Interviewer: The target is RING finger and CHY zinc finger domain-containing protein 1-like.
Target sequence: MGVDYYNVLKVDRNATDDDLKRAYRKLAMKWHPDKNPNNKKEAEANFKQISEAYEASLPFSLFLFDR
Starting nanobody, numbered sequentially along the chain: EVQLVESGGGLVQPGGSLRLSCAASDYSSNIGRMGWYRQAPGKGREFVAAIPLYVKARYADSVKGRFTISRDNSKNTVYLQMNSLRAEDTAVYYCAATTIFNEDDVYWGQGTQVTVSS

Predicted structure:
């Protein structure tokens, strides 16, 4: 699937894992449904999109909790 | 602070099944990835399975095809369906989670004992 997660997360194609994490954190704070009580439907859609992009961008190590 | 509460452990015969549950007790927290680790006596903690918010779950090779992780995001609850259990699956099973806004902090449950014995 051709989701361009660099474009969705608004980062350079040379972004590091830390850059991706920081970009995701910023966008998640903006679009989280709890932060958008008067626009939940749009916020949920945007939050889903940025979360999917972020989760797709990281290697299997994202699934490990003991780094 | 996120608190995770596991349930569903117990004693089961080889070939049997158990379903574990883990709920975040504080819905004000924004839970990100959730997963399961296990620790057998005298061994280190071992990855079992994890499931992020939207993309596919991942599993340790030793449990693929037998265990299924799932989640209900409306309840901040993760489940582990364990089928075809074997003696080597005997362990304390720990739920783990991160928050969306701070993925470097990992929260752990207290653990639930699973014992597979005839």
């Amino acid at each position: 699937m051709g989701v361009d997660y660099y474009n969705v997360l608004k980062v350079d194609r040379n972004a590091t894992d830390d850059d991706l994490k920081r970009a995701y954190r910023k966008l998640a704070m903006k679009w989280h449904p709890d932060k958008n009580p008067n626009n939940k439907k749009e916020a949920e859609a945007n939050f889903k999109q940025i979360s999917e992009a972020y989760e797709a961008s990281l290697p299997f190590s994202l699934f490990l909790f003991d780094r | 602070e996120v608190q995770l509460v596991e349930s569903g452990g117990g004693l089961v015969q080889p070939g049997g099944s158990l379903r574990l549950s883990c709920a975040a007790s504080d819905y004000s927290s924004n839970i990100g990835r959730m997963g399961w680790y296990r620790q057998a006596p005298g061994k280190g903690r071992e990855f079992v399975a994890a499931i992020p918010l939207y993309v596919k779950a991942r599993y340790a090779d030793s449990v693929k095809g037998r265990f299924t992780i799932s989640r209900d995001n409306s309840k901040n609850t993760v489940y582990l369906q364990m089928n075809s259990l074997r003696a080597e699956d005997t362990a304390v099973y720990y739920c783990a989670a991160t928050t969306i806004f701070n993925e470097d902090d990992v929260y752990w449950g207290q653990g639930t004992q699973v014992t597979v014995s005839s």
No laboratory binding measurements inform this conversation: every structure and every outcome in it is a computed prediction. True or false: the arginine 33 to isoleucine, phenylalanine 101 to glutamate candidate is predicted to outperform the starting design in binding the target.

Designer: False, it is predicted to underperform, so the start remains the best design so far. Arg33, in CDR1, uses its side chain to hydrogen-bond to the backbone of the target's Leu62 and also touches Phe65. Phe101, in CDR3, rests against the target's Ala28, Met29 and His32. The model can't place the new side chains reliably, but a charged glutamate probably suits that largely greasy spot poorly. The two substitutions came together, so neither can be blamed alone.

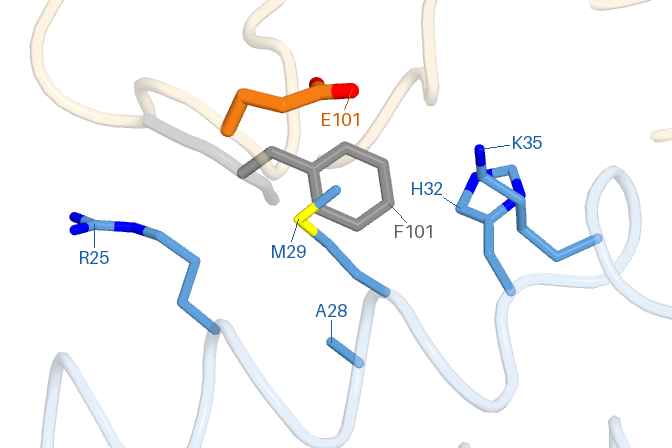
Phenylalanine 101 to glutamate, old side chain gray and new one orange, with the target's Arg25, Ala28, Met29, His32 and Lys35 in blue. Each close-up shows one of several predicted models, with close polar atoms joined by dashes; some don't hold up in repeat predictions, and the text doesn't count them.

Interviewer: Tell me if asparagine 30 to isoleucine with tyrosine 54 to asparagine compromises predicted binding.

Designer: Yes, predicted binding is compromised, and the start stays in place. Asn30, in CDR1, has only a faint contact with the target's His32. Tyr54, in CDR2, lies across the target's Lys48, Ser51 and Glu52, while its backbone hydrogen-bonds to Glu55. Asparagine is smaller and has no aromatic ring, so it probably covers less of that helix. That is an inference, since the new pose is unreliable and the substitutions are paired.

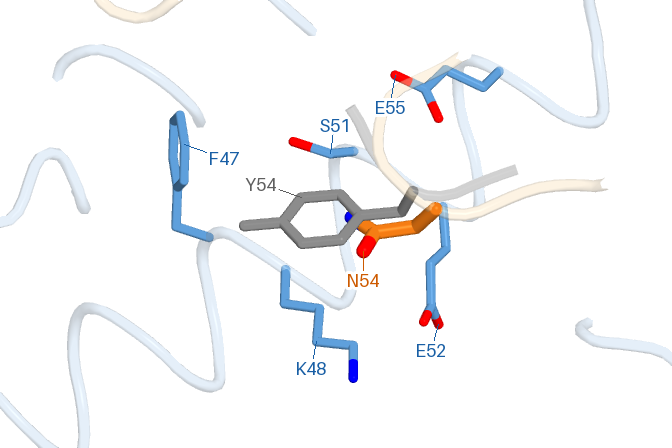
Tyrosine 54 to asparagine, with the target's Phe47, Lys48, Ser51, Glu52 and Glu55.

Interviewer: When comparing with the best design so far, does the lysine 56 to tyrosine, aspartate 104 to lysine candidate have improved predicted binding?

Designer: No, predicted binding is on a par, and neither substitution is kept. Lys56, in CDR2, only grazes the target's Phe63, and the tyrosine finds no lasting contact. Asp104, in CDR3, forms a salt bridge with the target's Lys21. Lysine reverses the charge, and the bridge disappears. The tie suggests that this bridge contributes little, unless the other substitution hides its loss.

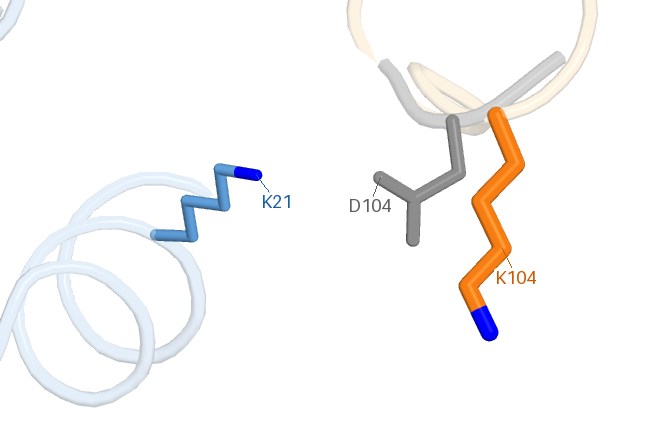
Aspartate 104 to lysine, with the target's Lys21.

Interviewer: Predict the direction in which arginine 33 to phenylalanine, tyrosine 54 to glutamine and alanine 97 to valine, made together, shift affinity for the target.

Designer: Neither direction; predicted affinity is about unchanged, and the start is still the reference. Phe33 gives up arginine's hydrogen bond to Leu62 but touches the target's Glu55, Leu58, Phe63 and Phe65. Gln54 still covers Lys48, Ser51 and Glu52 and keeps the backbone hydrogen bond to Glu55. Ala97, in CDR3, sits at the edge of the interface, and valine adds no lasting contact there. Contacts swapped for similar ones may explain the tie.

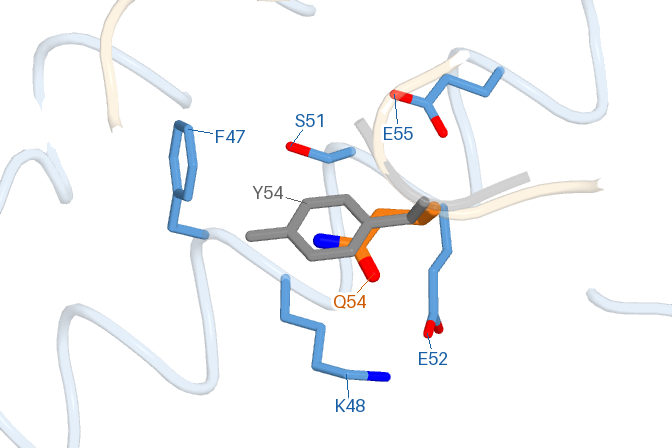
Tyrosine 54 to glutamine, with the target's Phe47, Lys48, Ser51, Glu52 and Glu55.

Interviewer: True or false: the leucine 53 to arginine, aspartate 104 to glutamate candidate is predicted to outperform the best design so far.

Designer: False, the two are predicted to tie, so nothing is carried forward. Leu53, in CDR2, touches the target's Phe47 and hydrogen-bonds to Glu55 through its backbone. Arginine loses the greasy contact but keeps the backbone bond. Glu104 has the same charge as aspartate and keeps the salt bridge with Lys21, which fits an unchanged result.

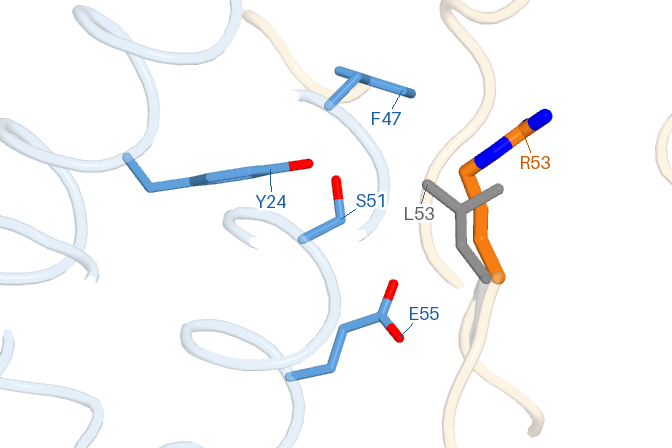
Leucine 53 to arginine, with the target's Tyr24, Phe47, Ser51 and Glu55.

Interviewer: Tell me if glycine 32 to glutamine compromises predicted binding.

Designer: It doesn't; it is predicted to strengthen it, and Gln32 joins the best design so far. Glycine 32, in CDR1, has no side chain and no lasting contact with the target. Glutamine reaches the target's Tyr24, touching it and hydrogen-bonding to it. The whole pose also shifts, so the gain may not come only from that new contact, but the substitution was made alone.

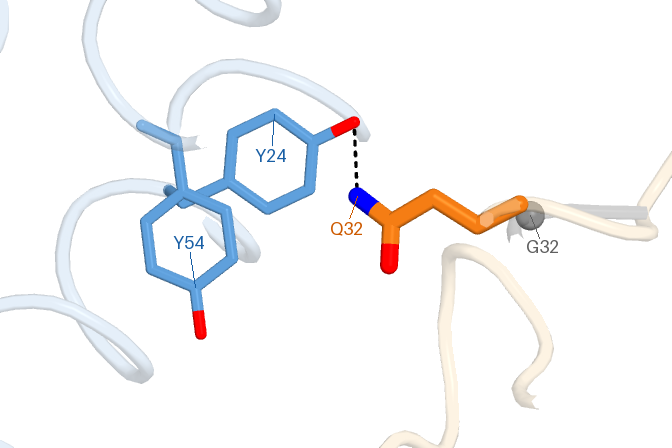
Glycine 32 to glutamine, with the target's Tyr24 and Tyr54.

Interviewer: When comparing with that new best, does phenylalanine 101 to tyrosine have improved predicted binding?

Designer: No, predicted binding has declined, and Phe101 stays. Tyrosine keeps the ring but adds a polar hydroxyl. Of the contacts with the target's Ala28, Met29 and His32, only Met29 remains, and the backbone hydrogen bond to Arg25 is lost. The extra polar group probably fits badly in this mostly greasy site. Here the substitution stands alone, so the predicted loss belongs to it.

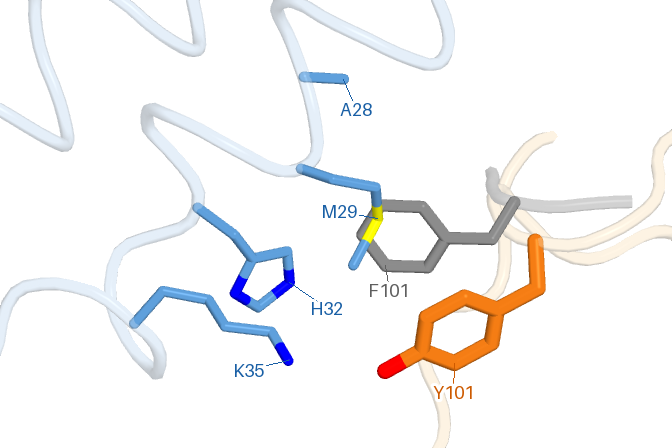
Phenylalanine 101 to tyrosine, with the target's Ala28, Met29, His32 and Lys35.

Interviewer: Predict the direction in which valine 55 to threonine, threonine 99 to leucine and glutamate 103 to proline, made together, shift affinity.

Designer: Upward; predicted affinity rises, and all three are carried forward. Thr55, in CDR2, keeps valine's contacts with the target's Glu52 and Glu55 and adds a side-chain hydrogen bond to Glu55. Residue 99, in CDR3, has no lasting target contact either way. At 103, also in CDR3, glutamate hydrogen-bonds to the target's Tyr54 and touches Lys21; proline gives up Tyr54, keeps Lys21 and gains Arg25. Threonine's added polar group may help, but this candidate can't divide the credit.

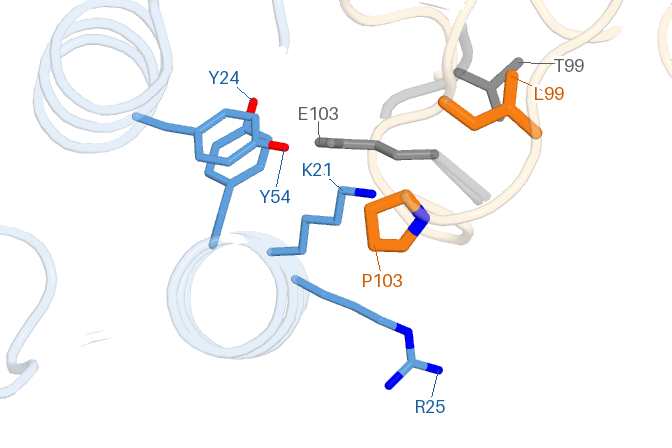
Glutamate 103 to proline and threonine 99 to leucine, with the target's Lys21, Tyr24, Arg25 and Tyr54.

Interviewer: True or false: the leucine 53 to alanine, phenylalanine 101 to isoleucine candidate is predicted to outperform the best design so far.

Designer: False, it is predicted to underperform by a wide margin, and both substitutions are dropped. Leu53 touches the target's Phe47, and Phe101 now reaches Lys35 as well as Ala28, Met29 and His32. Both replacements are greasy but smaller, so they probably fill less space. The model gives no dependable pose to confirm it, and the pairing leaves the blame shared.

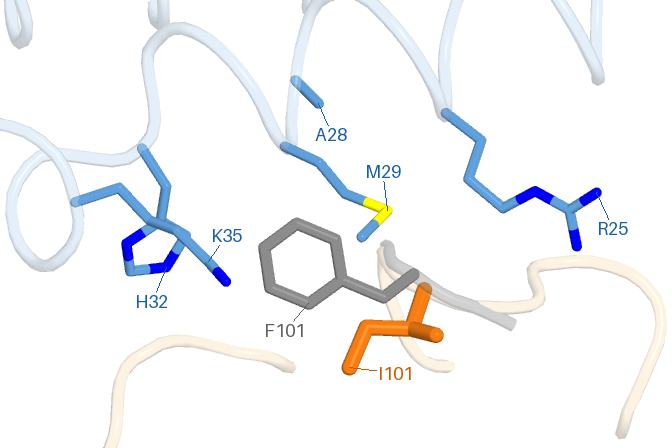
Phenylalanine 101 to isoleucine, with the target's Arg25, Ala28, Met29, His32 and Lys35.

Interviewer: Tell me if alanine 50 to arginine, tyrosine 54 to valine and phenylalanine 101 to leucine together compromise predicted binding.

Designer: Yes, predicted binding is badly compromised, and the best design so far is unchanged. Ala50, in CDR2, is a small residue against the target's Phe65, where a large, charged arginine is probably unwelcome. Valine and leucine also remove two aromatic rings, one over Phe47, Lys48, Ser51 and Glu52, the other by Ala28 and Met29. With no reliable pose, the three effects can't be separated.

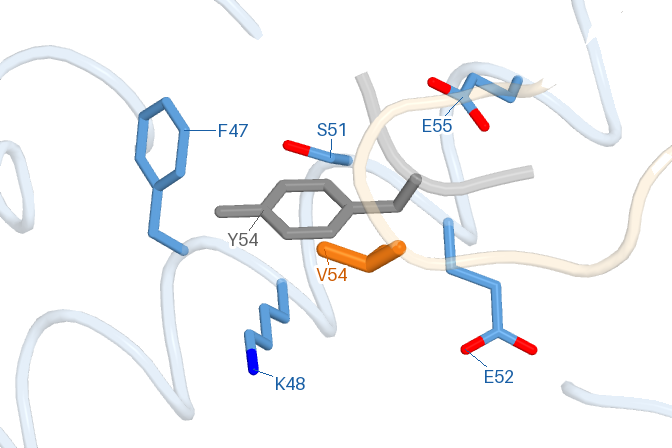
Tyrosine 54 to valine, with the target's Phe47, Lys48, Ser51, Glu52 and Glu55.

Interviewer: When comparing with the best design so far, does the alanine 57 to glycine, threonine 98 to valine candidate have improved predicted binding?

Designer: Yes, predicted binding has improved, and both substitutions are kept. Residue 57, in CDR2, has no lasting target contact before or after. Thr98, in CDR3, touches the target's Phe65; valine touches Phe63 instead. Valine is greasier than threonine, which probably suits a phenylalanine-rich surface, though glycine 57 may share the credit.

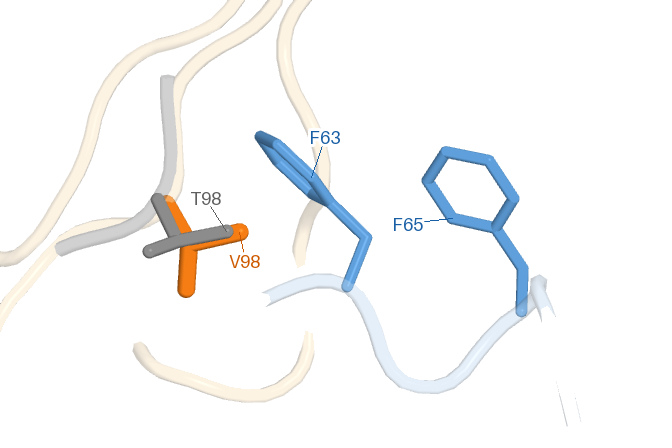
Threonine 98 to valine, with the target's Phe63 and Phe65.

Interviewer: Predict the direction in which isoleucine 100 to asparagine shifts affinity.

Designer: Downward; predicted affinity drops steeply, and Ile100 stays. This CDR3 residue has only light contacts with the target's Tyr24, Arg25, Ala28, His32 and Phe47. Asparagine gains a hydrogen bond to Tyr24 and touches Phe47, yet still loses. A polar side chain is probably a poor trade for a greasy one here, and one new hydrogen bond doesn't guarantee a better design.

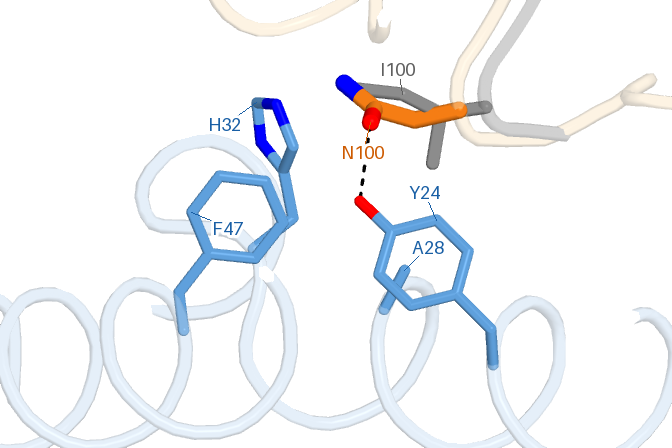
Isoleucine 100 to asparagine, with the target's Tyr24, Ala28, His32 and Phe47.

Interviewer: True or false: the valine 106 to proline candidate is predicted to outperform the best design so far.

Designer: False, it is predicted to underperform, so Val106 remains. Valine, late in CDR3, rests against the target's Phe65, and proline hardly reaches it. Tyr37, in the framework, also loses its hydrogen bond and contact with the target's Asp66. The weaker greasy contact with Phe65 probably contributes to the decline.

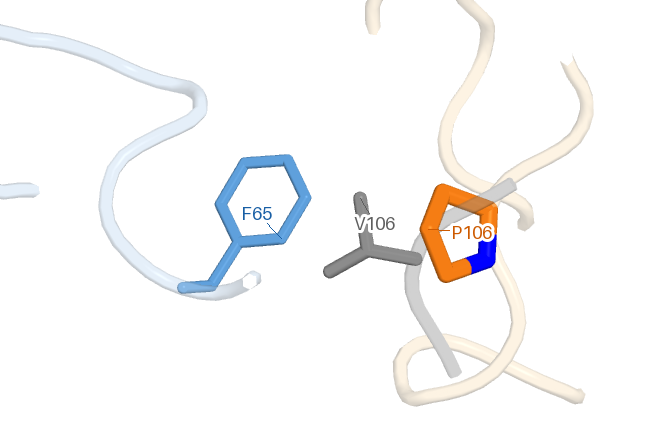
Valine 106 to proline, with the target's Phe65.

Interviewer: Tell me if isoleucine 100 to leucine compromises predicted binding.

Designer: Yes, predicted binding is compromised, and isoleucine is kept again. Leucine is equally greasy and touches the target's Tyr24, Ala28 and Phe47 more firmly. Elsewhere, Ser29 in CDR1 loses hydrogen bonds to His32 and Asp34, and Tyr37 loses one to Asp66. Those losses may matter, but the contacts at position 100 itself don't explain the result.

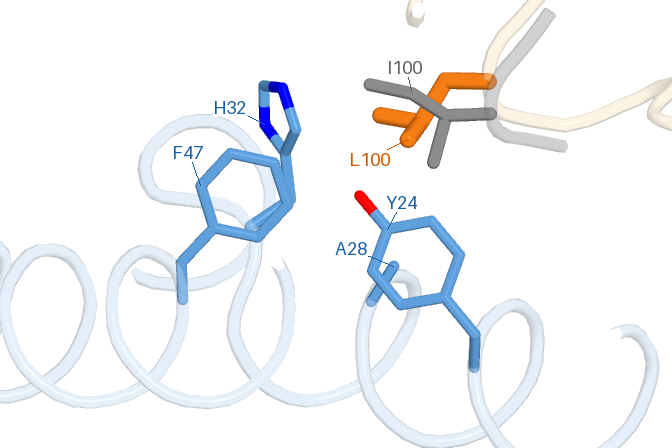
Isoleucine 100 to leucine, with the target's Tyr24, Ala28, His32 and Phe47.

Interviewer: When comparing with the best design so far, does the isoleucine 51 to tryptophan, arginine 58 to lysine candidate have improved predicted binding?

Designer: No, predicted binding has declined severely, and neither substitution is kept. Ile51, in CDR2, barely meets the target's Leu62, and the much larger tryptophan finds no lasting contact. Arg58, also in CDR2, hydrogen-bonds through its side chain to the backbone of Phe60. Lysine keeps the positive charge and touches Phe60 and Phe63, but loses that bond. Either change could be responsible.

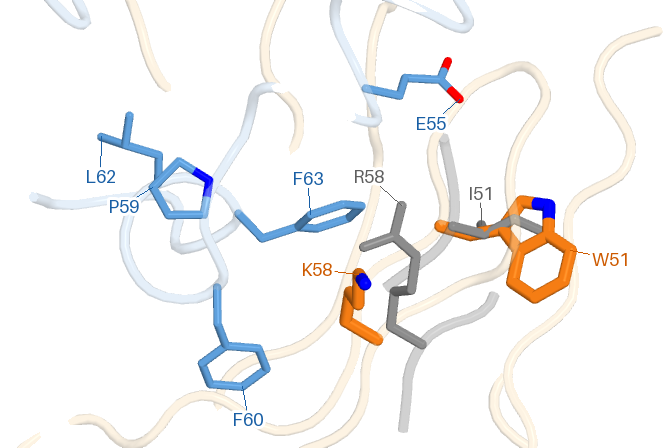
Arginine 58 to lysine and isoleucine 51 to tryptophan, with the target's Glu55, Pro59, Phe60, Leu62 and Phe63.

Interviewer: Predict the direction in which proline 103 to glutamate, a return to the starting residue, shifts affinity.

Designer: Downward; predicted affinity drops, and Pro103 stays. Glutamate recovers its hydrogen bond to the target's Tyr54 and still touches Lys21, but loses Arg25. Judged by those contacts alone, the decline isn't explained. It does isolate this position: in the present design, proline is predicted to be better than glutamate.

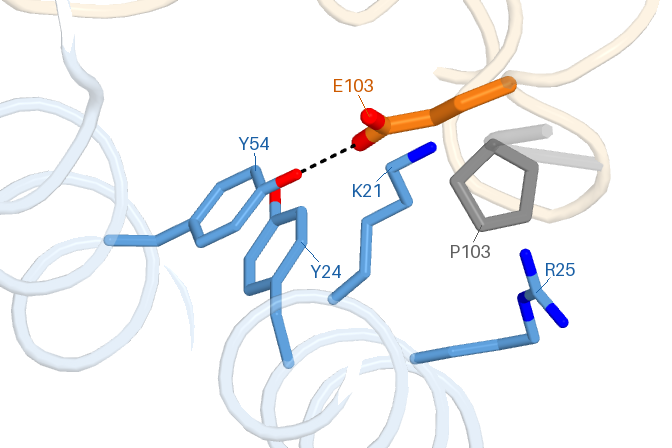
Proline 103 to glutamate, with the target's Lys21, Tyr24, Arg25 and Tyr54.

Interviewer: True or false: the proline 52 to histidine, valine 106 to tryptophan candidate is predicted to outperform the best design so far.

Designer: False, it is predicted to fall far short, and both substitutions are rejected. His52, in CDR2, still touches the target's Glu55 but trades Leu62 for Phe63. Trp106 still touches Phe65. Local contacts therefore don't explain the loss, though hydrogen bonds elsewhere disappear: Ser29 to Asp34, Gln32 to Glu55 and Tyr37 to Asp66. Tryptophan's bulk may be a problem, but the pairing leaves that open.

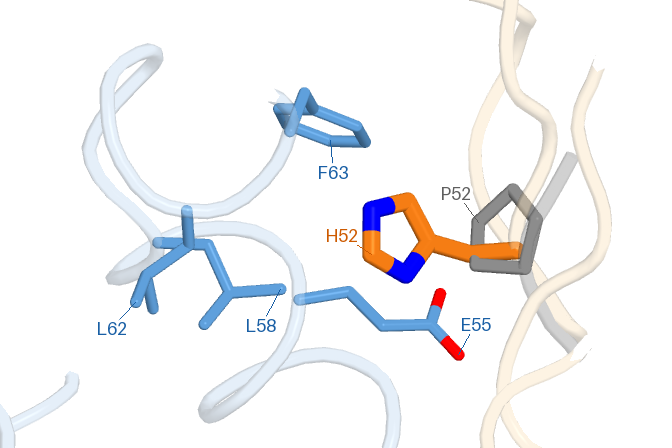
Proline 52 to histidine, with the target's Glu55, Leu58, Leu62 and Phe63.

Interviewer: Which design is the overall best?

Designer: The one carrying Gln32, Thr55, Gly57, Val98, Leu99 and Pro103. It is predicted to bind far better than the start, with a confidently modelled interface.
Final design: EVQLVESGGGLVQPGGSLRLSCAASDYSSNIQRMGWYRQAPGKGREFVAAIPLYTKGRYADSVKGRFTISRDNSKNTVYLQMNSLRAEDTAVYYCAAVLIFNPDDVYWGQGTQVTVSS

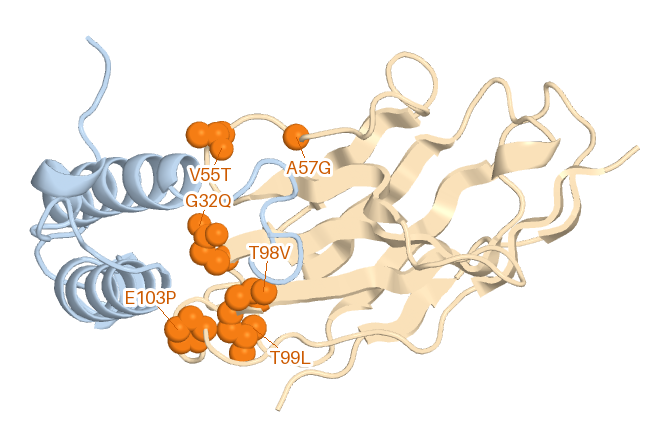
The whole final complex, target pale blue and binder pale orange, with the side chains that differ from the start shown as orange spheres.

Interviewer: So what does this target want from a binder?

Designer: The predictions favor a greasy, well-fitted surface with polar groups at chosen points. Position 101 carries much of the interface and favors phenylalanine against the target's Ala28, Met29 and His32. Tyrosine alone is predicted to be worse, and glutamate, isoleucine and leucine all appear in losing combinations. Position 100 favors isoleucine over both asparagine and leucine, so greasiness alone isn't enough.

Around the target's Phe63 and Phe65, the predictions favor valine at 106 over proline, and probably valine at 98. Small Ala50 looks worth keeping, though arginine there was tried only in a group.

For polar contacts, glutamine at 32 is the clearest gain, reaching Tyr24 at first and Glu55 in the final model. Threonine at 55 also bonds to Glu55, but its share of the credit is unknown. Arginine at 58 seems preferable to lysine, with the same doubt. At 54, tyrosine is a sound choice; glutamine tied in company, while asparagine and valine sat in losing sets. Proline is favored at 103.

Positions 33, 53 and 104 look more tolerant: phenylalanine, arginine, and either lysine or glutamate, respectively, each appeared in a tie. Still, isoleucine at 33 and alanine at 53 appeared in losing pairs. What to avoid is charge or extra polarity in the greasy contacts, lost aromatic bulk at 101, and the assumption that one more hydrogen bond means predicted tighter binding.